Target, a bacterial acetyltransferase: MDLAKMLASIKIERRAELVTVVSLPEPVAQGDGVHAVLTEVEGTTVITTLDEAERRGWPANFVAVWLTVQVHSSLEAVGLTAAISRALTERQIPCNVLAGFYHDHLLVPVDRADEAVATLESLAEPAN

Starting binder, a nanobody (VHH): QVQLVESGGGLVQAGGSLRLSCAASGFDFSDSLMGWYRQAPGKEREFVAAILLDDGSTYYADSVKGRFTISRDNAKNTVYLQMNSLKPEDTAVYYCAVYVRISGRPGYFTRYWGQGTQVTVSS

The two are predicted to dock like this:
């Protein structure tokens, strides 16, 4: 699917749960409120709900909304992530991207989430 | 100095309603995320609901969705939790929490807790 068609059909789904990102010294299993885990040299990055972070005693100083780009993105696709990141950068909105098998996912600061969704959904509209 | 004062807790029969209030001071109210957590006896504290005070966006735990409503009154620096259709499993100490924005760090907050208010739902 070419980029113009992907952008024209872009829809952003926003998860109801608030999430945080932590780095932990030990491995963590996915499940319950732990939605993503990434091994890094410095530790294990964990994306988890605020609820789960509280239950685990993990710091929850970063509060984000999980957005899913509903267009299927292939691992071979070109330009979708760049278009998304450029649009948010032009509005000075921080964005942490997670490349899923079927979809791109984004973490955006909770206090910028409505603006982020509006910005991304405007990519489906004709340029003026 | 951040201060959070909860009120409105008490004893109520199953199926009943209560309204919790959290009056806040010592920070920029309209630039904060506020919410409620609860802790039942012998359990860990869990998220209940939150509201972004700038735009009124709300977030709920699945266990309370449709029964509880979080709201705000920015003129009074107060957040409310309307709890309807209460069940015995809603029995807990309810804590007001505020996430005060850290200037210059989008998405980063310092979290402060209230003292808690007891809600008891009898069958």
């Amino acid at each position: 699917m070419d980029l113009a068609k992907m952008l024209a059909s872009i829809k952003i789904e926003r998860r109801a749960e608030l999430v945080t990102v932590v780095s932990l010294p030990e491995p963590v299993a996915q499940g319950d409120g732990v939605h993503a885990v990434l091994t890094e040299v410095e530790g294990t990055t964990v994306i988890t709900t605020l609820d789960e972070a509280e239950r685990r005693g993990w710091p929850a100083n970063f509060v984000a909304v999980w957005l899913t780009v509903q267009v299927h993105s292939s691992l071979e696709a070109v330009g979708l992530t760049a278009a998304i990141s450029r649009a948010l950068t032009e509005r000075q909105i921080p964005c942490n991207v997670l490349a899923g098998f079927y979809h791109d996912h984004l973490l955006v600061p909770v206090d910028r989430a409505d603006e982020a969704v509006a910005t991304l959904e405007s990519l489906a509209e004709p340029a003026n | 100095q951040v201060q959070l004062v909860e009120s409105g807790g008490g004893l109520v029969q199953a199926g009943g309603s209560l309204r919790l209030s959290c009056a806040a001071s010592g920070f920029d109210f309209s630039d904060s995320l506020m919410g409620w957590y609860r802790q039942a006896p012998g359990k860990e504290r869990e998220f209940v609901a939150a509201i972004l005070l700038d735009d009124g966006s709300t977030y709920y735990a699945d266990s309370v969705k449709g029964r509880f409503t979080i709201s705000r009154d920015n003129a009074k620096n107060t957040v409310y939790l309307q709890m309807n259709s209460l069940k015995p499993e809603d029995t807990a100490v309810y804590y007001c929490a505020v996430y005060v924005r850290i200037s210059g760090r989008p998405g980063y907050f310092t979290r402060y807790w209230g003292q808690g208010t007891q809600v008891t739902v009898s069958s």

The site combined a largely hydrophobic patch of the target (Leu18, Phe62, Val63, Pro94, Pro109 and Val110) with acidic residues (Asp51, Glu54, Asp111 and Asp114). The nanobody's CDR3 paired backbone to backbone with target Asn61 and Val63, its CDR2 reached target Arg14, Val110 and Asp111, and its framework lay against the target helix carrying Asp51, Glu54 and Arg55.

Every structure and every effect on binding described here came from computation, with nothing measured in an experiment. Numbering runs sequentially along each chain and follows no antibody scheme. All swaps were in the binder, and each candidate was built on the parent, the best design up to that point.

## Candidate 1: L52S, S57I, P106Q, Y108V

Predicted binding after L52S, S57I, P106Q and Y108V was much weaker. In the parent, Leu52 of CDR2 rested against target Val110 and Asp111, while Ser57 only grazed the surface. In CDR3, Pro106 met target Pro94 and Pro109, and Tyr108 lay on target Phe62. The variant could not be placed reliably. Lost nonpolar packing was a plausible cause, though no single swap could be blamed.

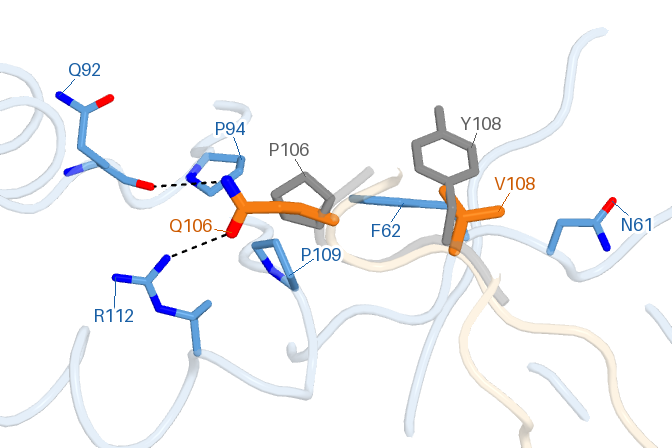
P106Q and Y108V near target Phe62, Pro94 and Pro109, with old side chains in gray, new ones in orange and target residues in blue. Only one of the repeated predictions is pictured each time, with dashes for its possible hydrogen bonds; the description keeps to bonds found in a majority of the models.

## Candidate 2: L52Y, D55N, G107S, R111T

The variant with L52Y, D55N, G107S and R111T was modelled as a far worse binder than the parent. Binder Gly107 had hydrogen-bonded through its backbone to target Val63 and Asp111, and binder Arg111 had formed a salt bridge with target Glu54. Removing the charge of binder Asp55 beside target Asp114 might have eased repulsion, but there was no dependable complex in which to check.

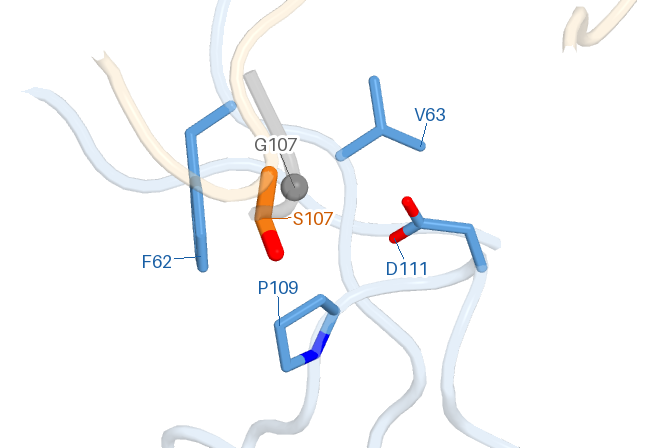
G107S laid onto the parent's pose, near target Phe62, Val63 and Asp111.

## Candidate 3: S57T, G107S

S57T with G107S pushed computed binding essentially nowhere, and the starting design remained the parent. Binder Thr57 made no lasting contact. Ser107 kept the backbone bond to target Val63, lost the one to target Asp111 and added packing against target Phe62. Elsewhere, binder Tyr99 shifted from target Val63 to target Leu50 and Glu54, and binder Pro106 left target Pro94. Gains and losses may have cancelled.

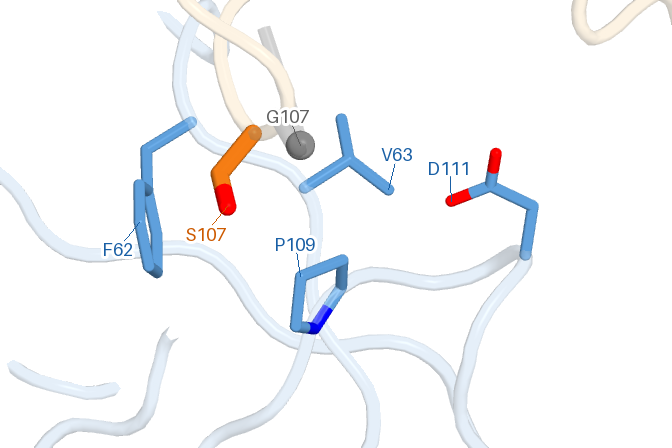
G107S among target Phe62, Val63, Pro109 and Asp111.

## Candidate 4: L52Y

With L52Y, the predicted association with the target seemed to improve, and this candidate became the parent. Leucine had touched target Val110 and Asp111. Tyrosine lay against Asp111 alone, and binder Asp55 now packed against target Asp114. A broad ring with a polar tip may have suited this acidic edge of the site, although the contacts offered no firm explanation.

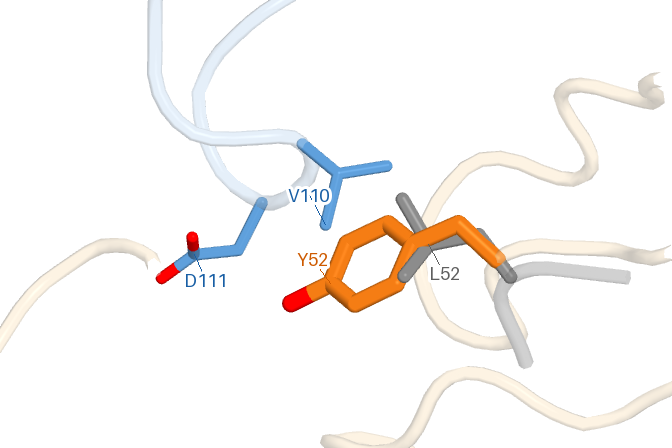
L52Y beside target Val110 and Asp111.

## Candidate 5: G107S

The G107S variant's predicted affinity sank far below the parent's. Glycine's backbone had bonded to target Val63 and Asp111, whereas serine yielded no trustworthy binding geometry. The same swap had been tolerated in candidate 3, where the binder carried Leu52 and Thr57. Since binder positions 52 and 107 both touched target Asp111, bulky Tyr52 may have left CDR3 too little room to adjust to a new side chain.

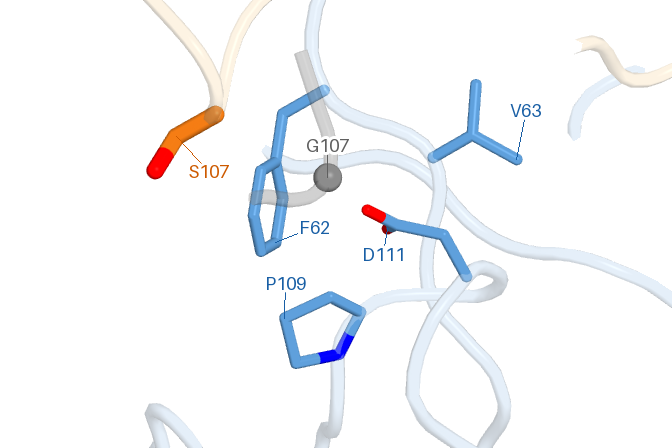
G107S superimposed on the parent's pose, with target Val63, Pro109 and Asp111.

## Candidate 6: G107D

G107D in CDR3 strongly disfavored binding in the model, and no reliable complex emerged. The swap put a carboxylate where glycine's backbone had bonded to target Asp111. Charge repulsion may therefore have added to the crowding suspected with serine.

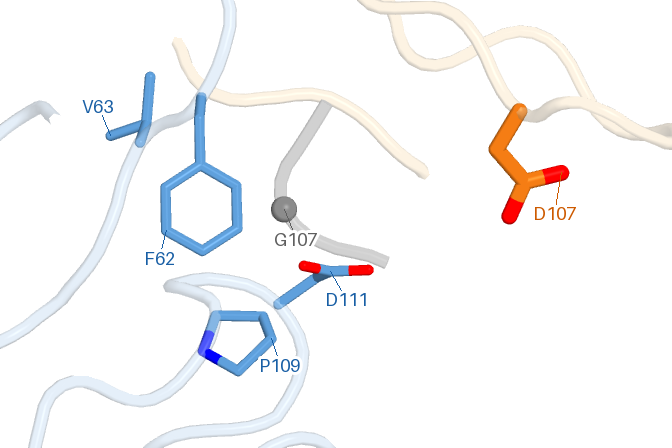
G107D laid onto the parent's pose, near target Phe62, Val63 and Asp111.

## Candidate 7: Y59I

Binding after Y59I was predicted to be much weaker. In the parent, Tyr59 of CDR2 hydrogen-bonded to target Arg14 and spread over target Ala16, Leu18, Val65 and Val110. The variant found no settled position on the target. Isoleucine is hydrophobic too, but it lacks both the hydroxyl and the reach of the ring, and probably could not serve polar and nonpolar partners at once.

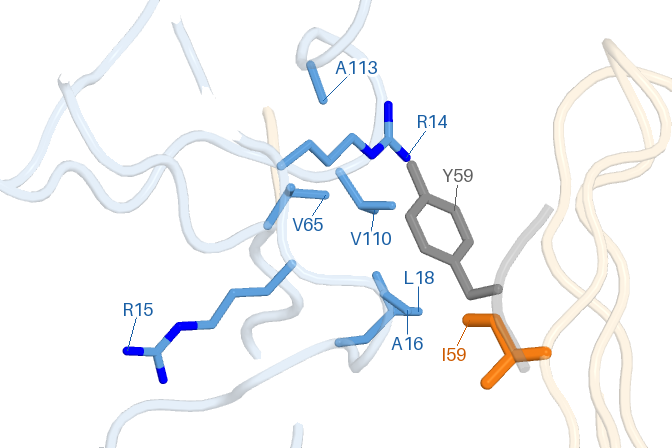
Y59I with target Arg14, Ala16, Leu18, Val65 and Val110.

## Candidate 8: G107S, R111I

The variant carrying G107S and R111I was computed to be a much worse binder than the parent, and its placement was uncertain. Isoleucine could not retain binder Arg111's salt bridge to target Glu54. However, G107S alone had already caused a large drop on this parent, so the result said little about position 111.

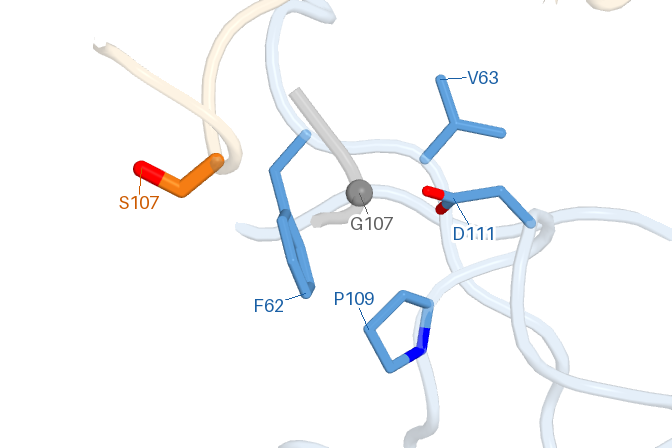
G107S overlaid on the parent's pose, beside target Phe62, Val63 and Pro109.

## Candidate 9: P106R

P106R pushed predicted binding sharply downward. The binder's proline had nestled against target Pro94 and Pro109, and arginine kept only the Pro94 contact. Binder Gly107 lost its bond to target Asp111 and CDR2 lost some packing, although binder Phe109 gained a backbone hydrogen bond to target Asn61. Arginine formed no salt bridge despite the acidic surroundings. Proline's compact, rigid ring probably both fitted this spot and shaped the loop.

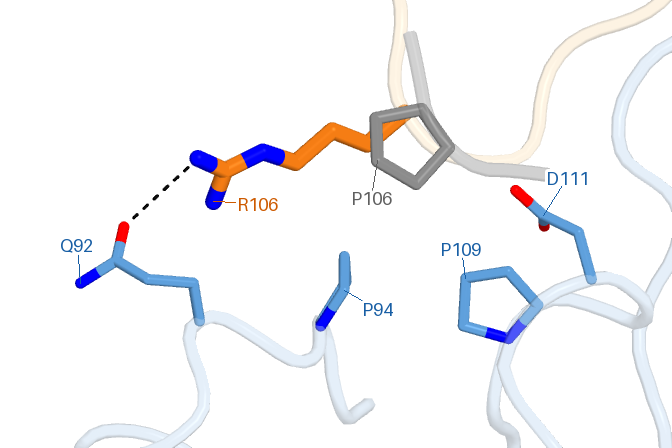
P106R near target Gln92, Pro94, Pro109 and Asp111.

## Candidate 10: Y52P, D55S, S57Y, Y108G

With Y52P, D55S, S57Y and Y108G, the modelled association seemed to deteriorate greatly. In CDR2, Pro52 touched target Val110 instead of Asp111, Ser55 only brushed target Asp114, and Tyr57 leaned on target Arg14. In CDR3, Gly108 gave up tyrosine's packing against target Asn61 and Phe62, leaving a faint contact with Asn61. Losing that ring and loosening the loop may have been costly, but the swaps were not separated.

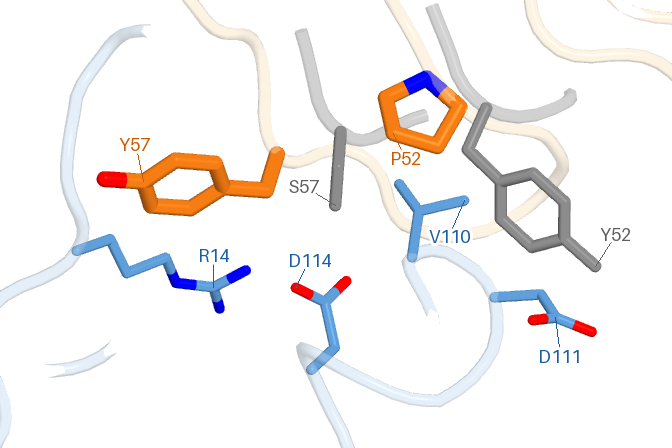
S57Y and Y52P with target Arg14, Val110, Asp111 and Asp114.

## Candidate 11: F109V

The F109V variant's expected affinity fell far below the parent's. Valine preserved the backbone pairing with target Asn61 and packed against that residue, but it no longer reached target Val63, Val110 and Asp111 as phenylalanine had. Binder Asp55 and Tyr59 also lost some packing. The backbone bond apparently was not enough without a ring extending into the hydrophobic patch.

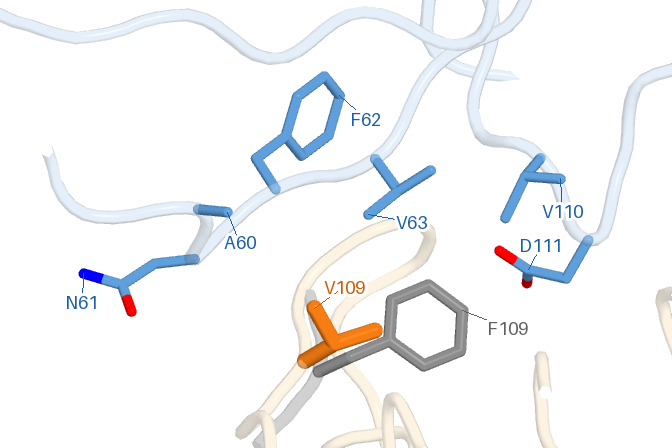
F109V among target Asn61, Val63, Val110 and Asp111.

## Candidate 12: S103P, G107S

S103P and G107S, both in CDR3, were predicted to disfavor binding heavily. Binder Ser103 had made no consistent contact, while Gly107 had bonded to target Val63 and Asp111. The variant gave no credible complex, so any stiffening from proline evidently did not rescue the combination of Ser107 and Tyr52 in the binder.

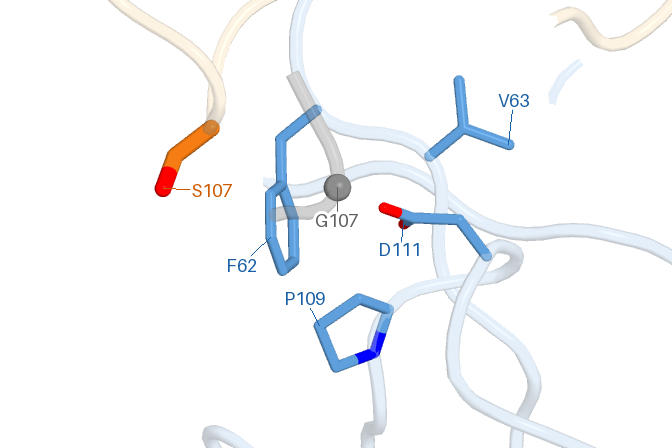
G107S placed on the parent's pose, near target Phe62, Val63 and Asp111.

## Candidate 13: F109T

Computed binding after F109T was much weaker, and the binder could not be positioned with confidence. Threonine is short and branched like valine, and more polar. It was presumably no better able to replace the phenyl ring against target Val63 and Val110.

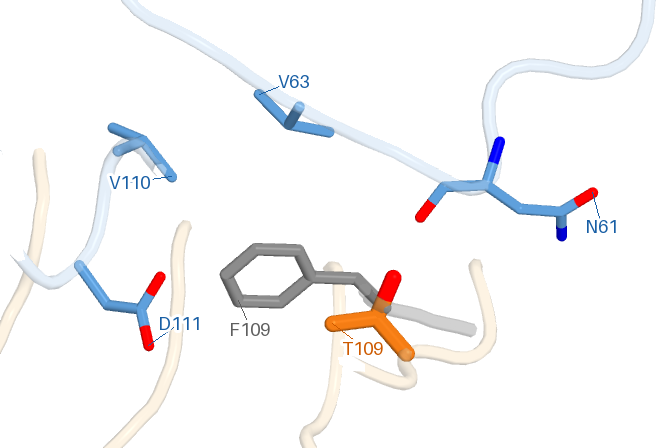
F109T laid onto the parent's pose, with target Asn61, Val63, Val110 and Asp111.

## Candidate 14: Y52L, D54N, G107S, R111I

The variant combining Y52L, D54N, G107S and R111I was predicted to be a better binder than the parent, and all four swaps were carried forward. Restored Leu52 lay against target Val110 and Asp111, and Asn54 lightly touched target Asp111. Ser107 kept the backbone bond to target Val63 and exchanged the bond to target Asp111 for packing on target Phe62. Ile111 traded the salt bridge with target Glu54 for nonpolar contact with target Ala60.

As in candidate 3, the binder accommodated Ser107 alongside Leu52, supporting the idea that Tyr52 had been the obstacle. Removing a negative charge near target Asp111 may also have helped, but the gain could not be assigned to one swap.

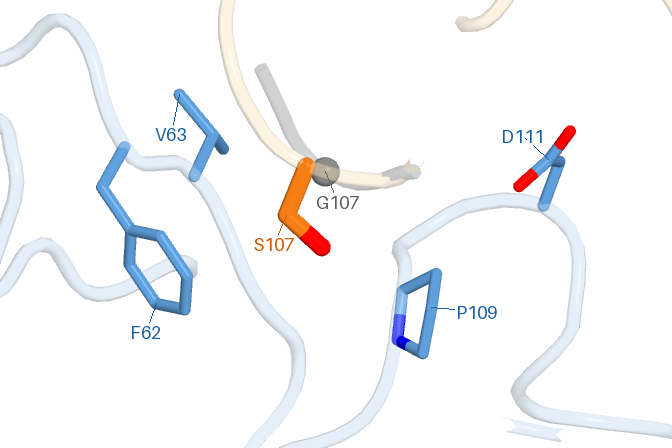
G107S beside target Phe62, Val63, Pro109 and Asp111.

## Candidate 15: D28T, S107G

D28T with S107G pushed modelled binding downward. Position 28 in CDR1 had no steady contact before or after. Gly107 recovered the bond to target Asp111 but lost serine's packing against target Phe62. Binder Phe109 also regained target Val110, and binder Asp31 no longer sat close to target Asp111, so the contacts did not clearly explain the decline. Serine may have been preferable in this parent, though an indirect effect of D28T remained possible.

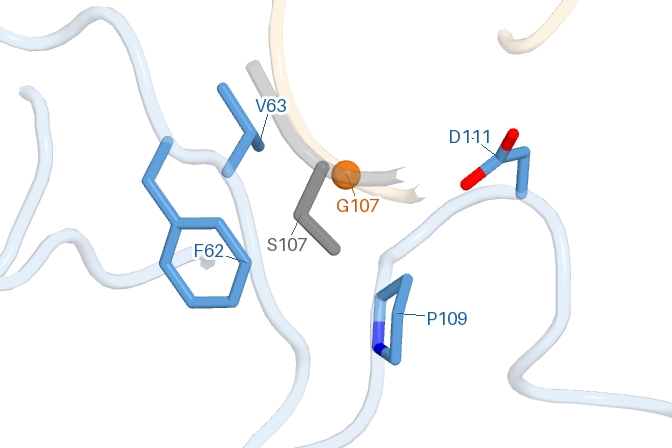
S107G near target Phe62, Val63, Pro109 and Asp111.

## Candidate 16: S57I, S107P, F109D, I111F

With S57I, S107P, F109D and I111F, the predicted association deteriorated severely, leaving no reliable structure. Binder Ser107 and Phe109 had supplied the backbone pairing with target Val63 and Asn61, Ile111 had touched target Ala60, and Ser57 had been peripheral. Proline restricts the backbone and lacks an amide hydrogen, while aspartate put a charge where a ring had met target Val63. Either could have disrupted CDR3, and the other swaps may have contributed.

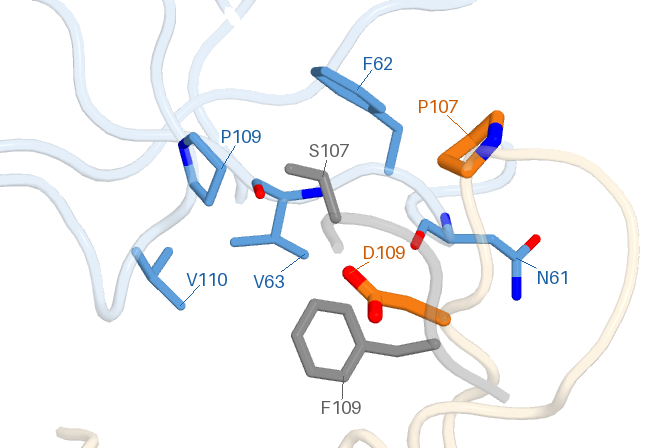
S107P and F109D overlaid on the parent's pose, with target Asn61, Phe62 and Val63.

## Candidate 17: L52I, Y108F

With L52I and Y108F, the variant's predicted affinity rose above the parent's, and it became the new parent. Ile52 retained the contacts with target Val110 and Asp111. Phe108 stayed on target Phe62, suggesting that tyrosine's hydroxyl was dispensable. The new contacts lay elsewhere: binder Asn54 now packed against and hydrogen-bonded to target Asp111, and binder Leu33 reached target Val63. Together, these conservative swaps may have let their neighbours settle more closely.

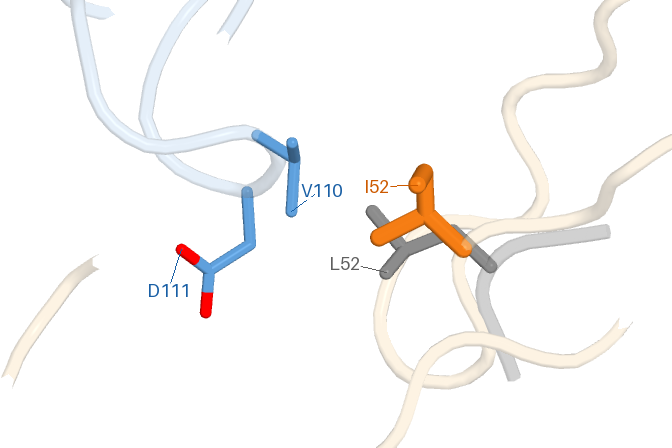
L52I beside target Val110 and Asp111.

## Candidate 18: F109L

F109L in CDR3 strongly disfavored predicted binding. Phenylalanine had rested on target Val63 while its backbone bonded to target Asn61, and the leucine variant had no convincing placement. Because leucine is itself sizeable and hydrophobic, the position probably depended on the ring's flat shape and reach.

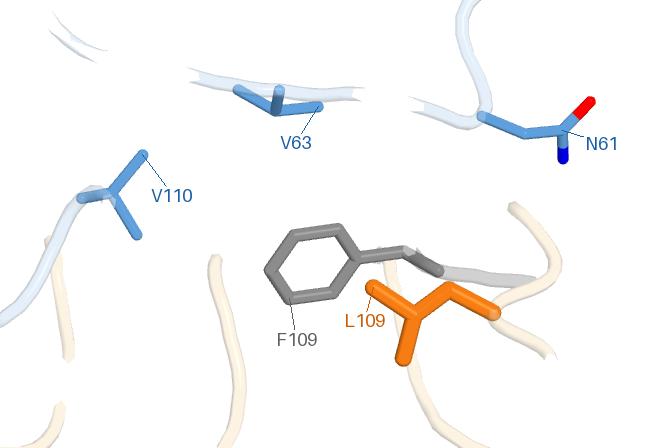
F109L laid onto the parent's pose, near target Asn61, Val63 and Val110.

## The resulting design

The best design overall was candidate 17: QVQLVESGGGLVQAGGSLRLSCAASGFDFSDSLMGWYRQAPGKEREFVAAIILNDGSTYYADSVKGRFTISRDNAKNTVYLQMNSLKPEDTAVYYCAVYVRISGRPSFFTIYWGQGTQVTVSS

It differed from the start by L52I, D54N, G107S, Y108F and R111I. It was predicted to bind far better than the starting nanobody, and its interface was modelled with confidence.

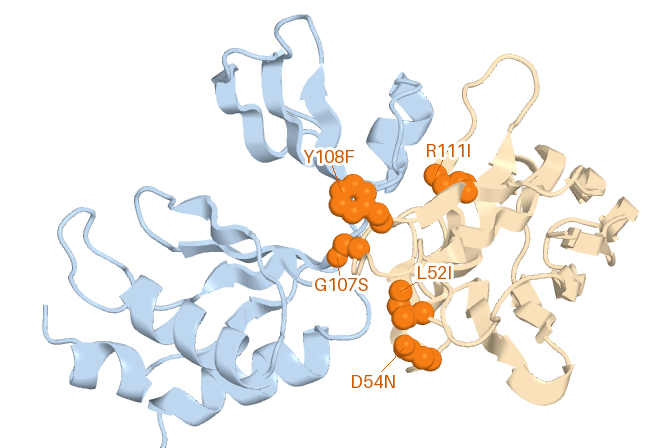
The whole final complex, with the target in pale blue, the binder in pale orange and side chains that differ from the start as orange spheres.

## What this target wanted from a binder

The predictions favored a CDR3 whose backbone paired with target Asn61 and Val63, supported by closely fitting side chains. These were binder Pro106 against the target's prolines, an aromatic ring at 108 against target Phe62, and phenylalanine at 109 against target Val63. Binder position 107 suited glycine or serine, with serine accepted only when position 52 held leucine or isoleucine. Isoleucine at binder position 111 was part of the best combination, so the salt bridge there appeared dispensable.

In CDR2, the models favored Tyr59 spanning target Arg14 and Leu18, an aliphatic side chain at 52 on target Val110, and neutral Asn54 bonding to target Asp111. The binder's Arg101 salt bridge to target Asp111 and its framework contacts with the target helix (Tyr37, Glu44, Arg45, Phe47 and Trp113) were present at both start and finish, but were never tested by a swap.

The predictions argued against valine, threonine or leucine at binder position 109, isoleucine at 59, arginine at 106 and aspartate at 107. They also argued against combining binder Tyr52 with Ser107, even though each was acceptable in a design without the other.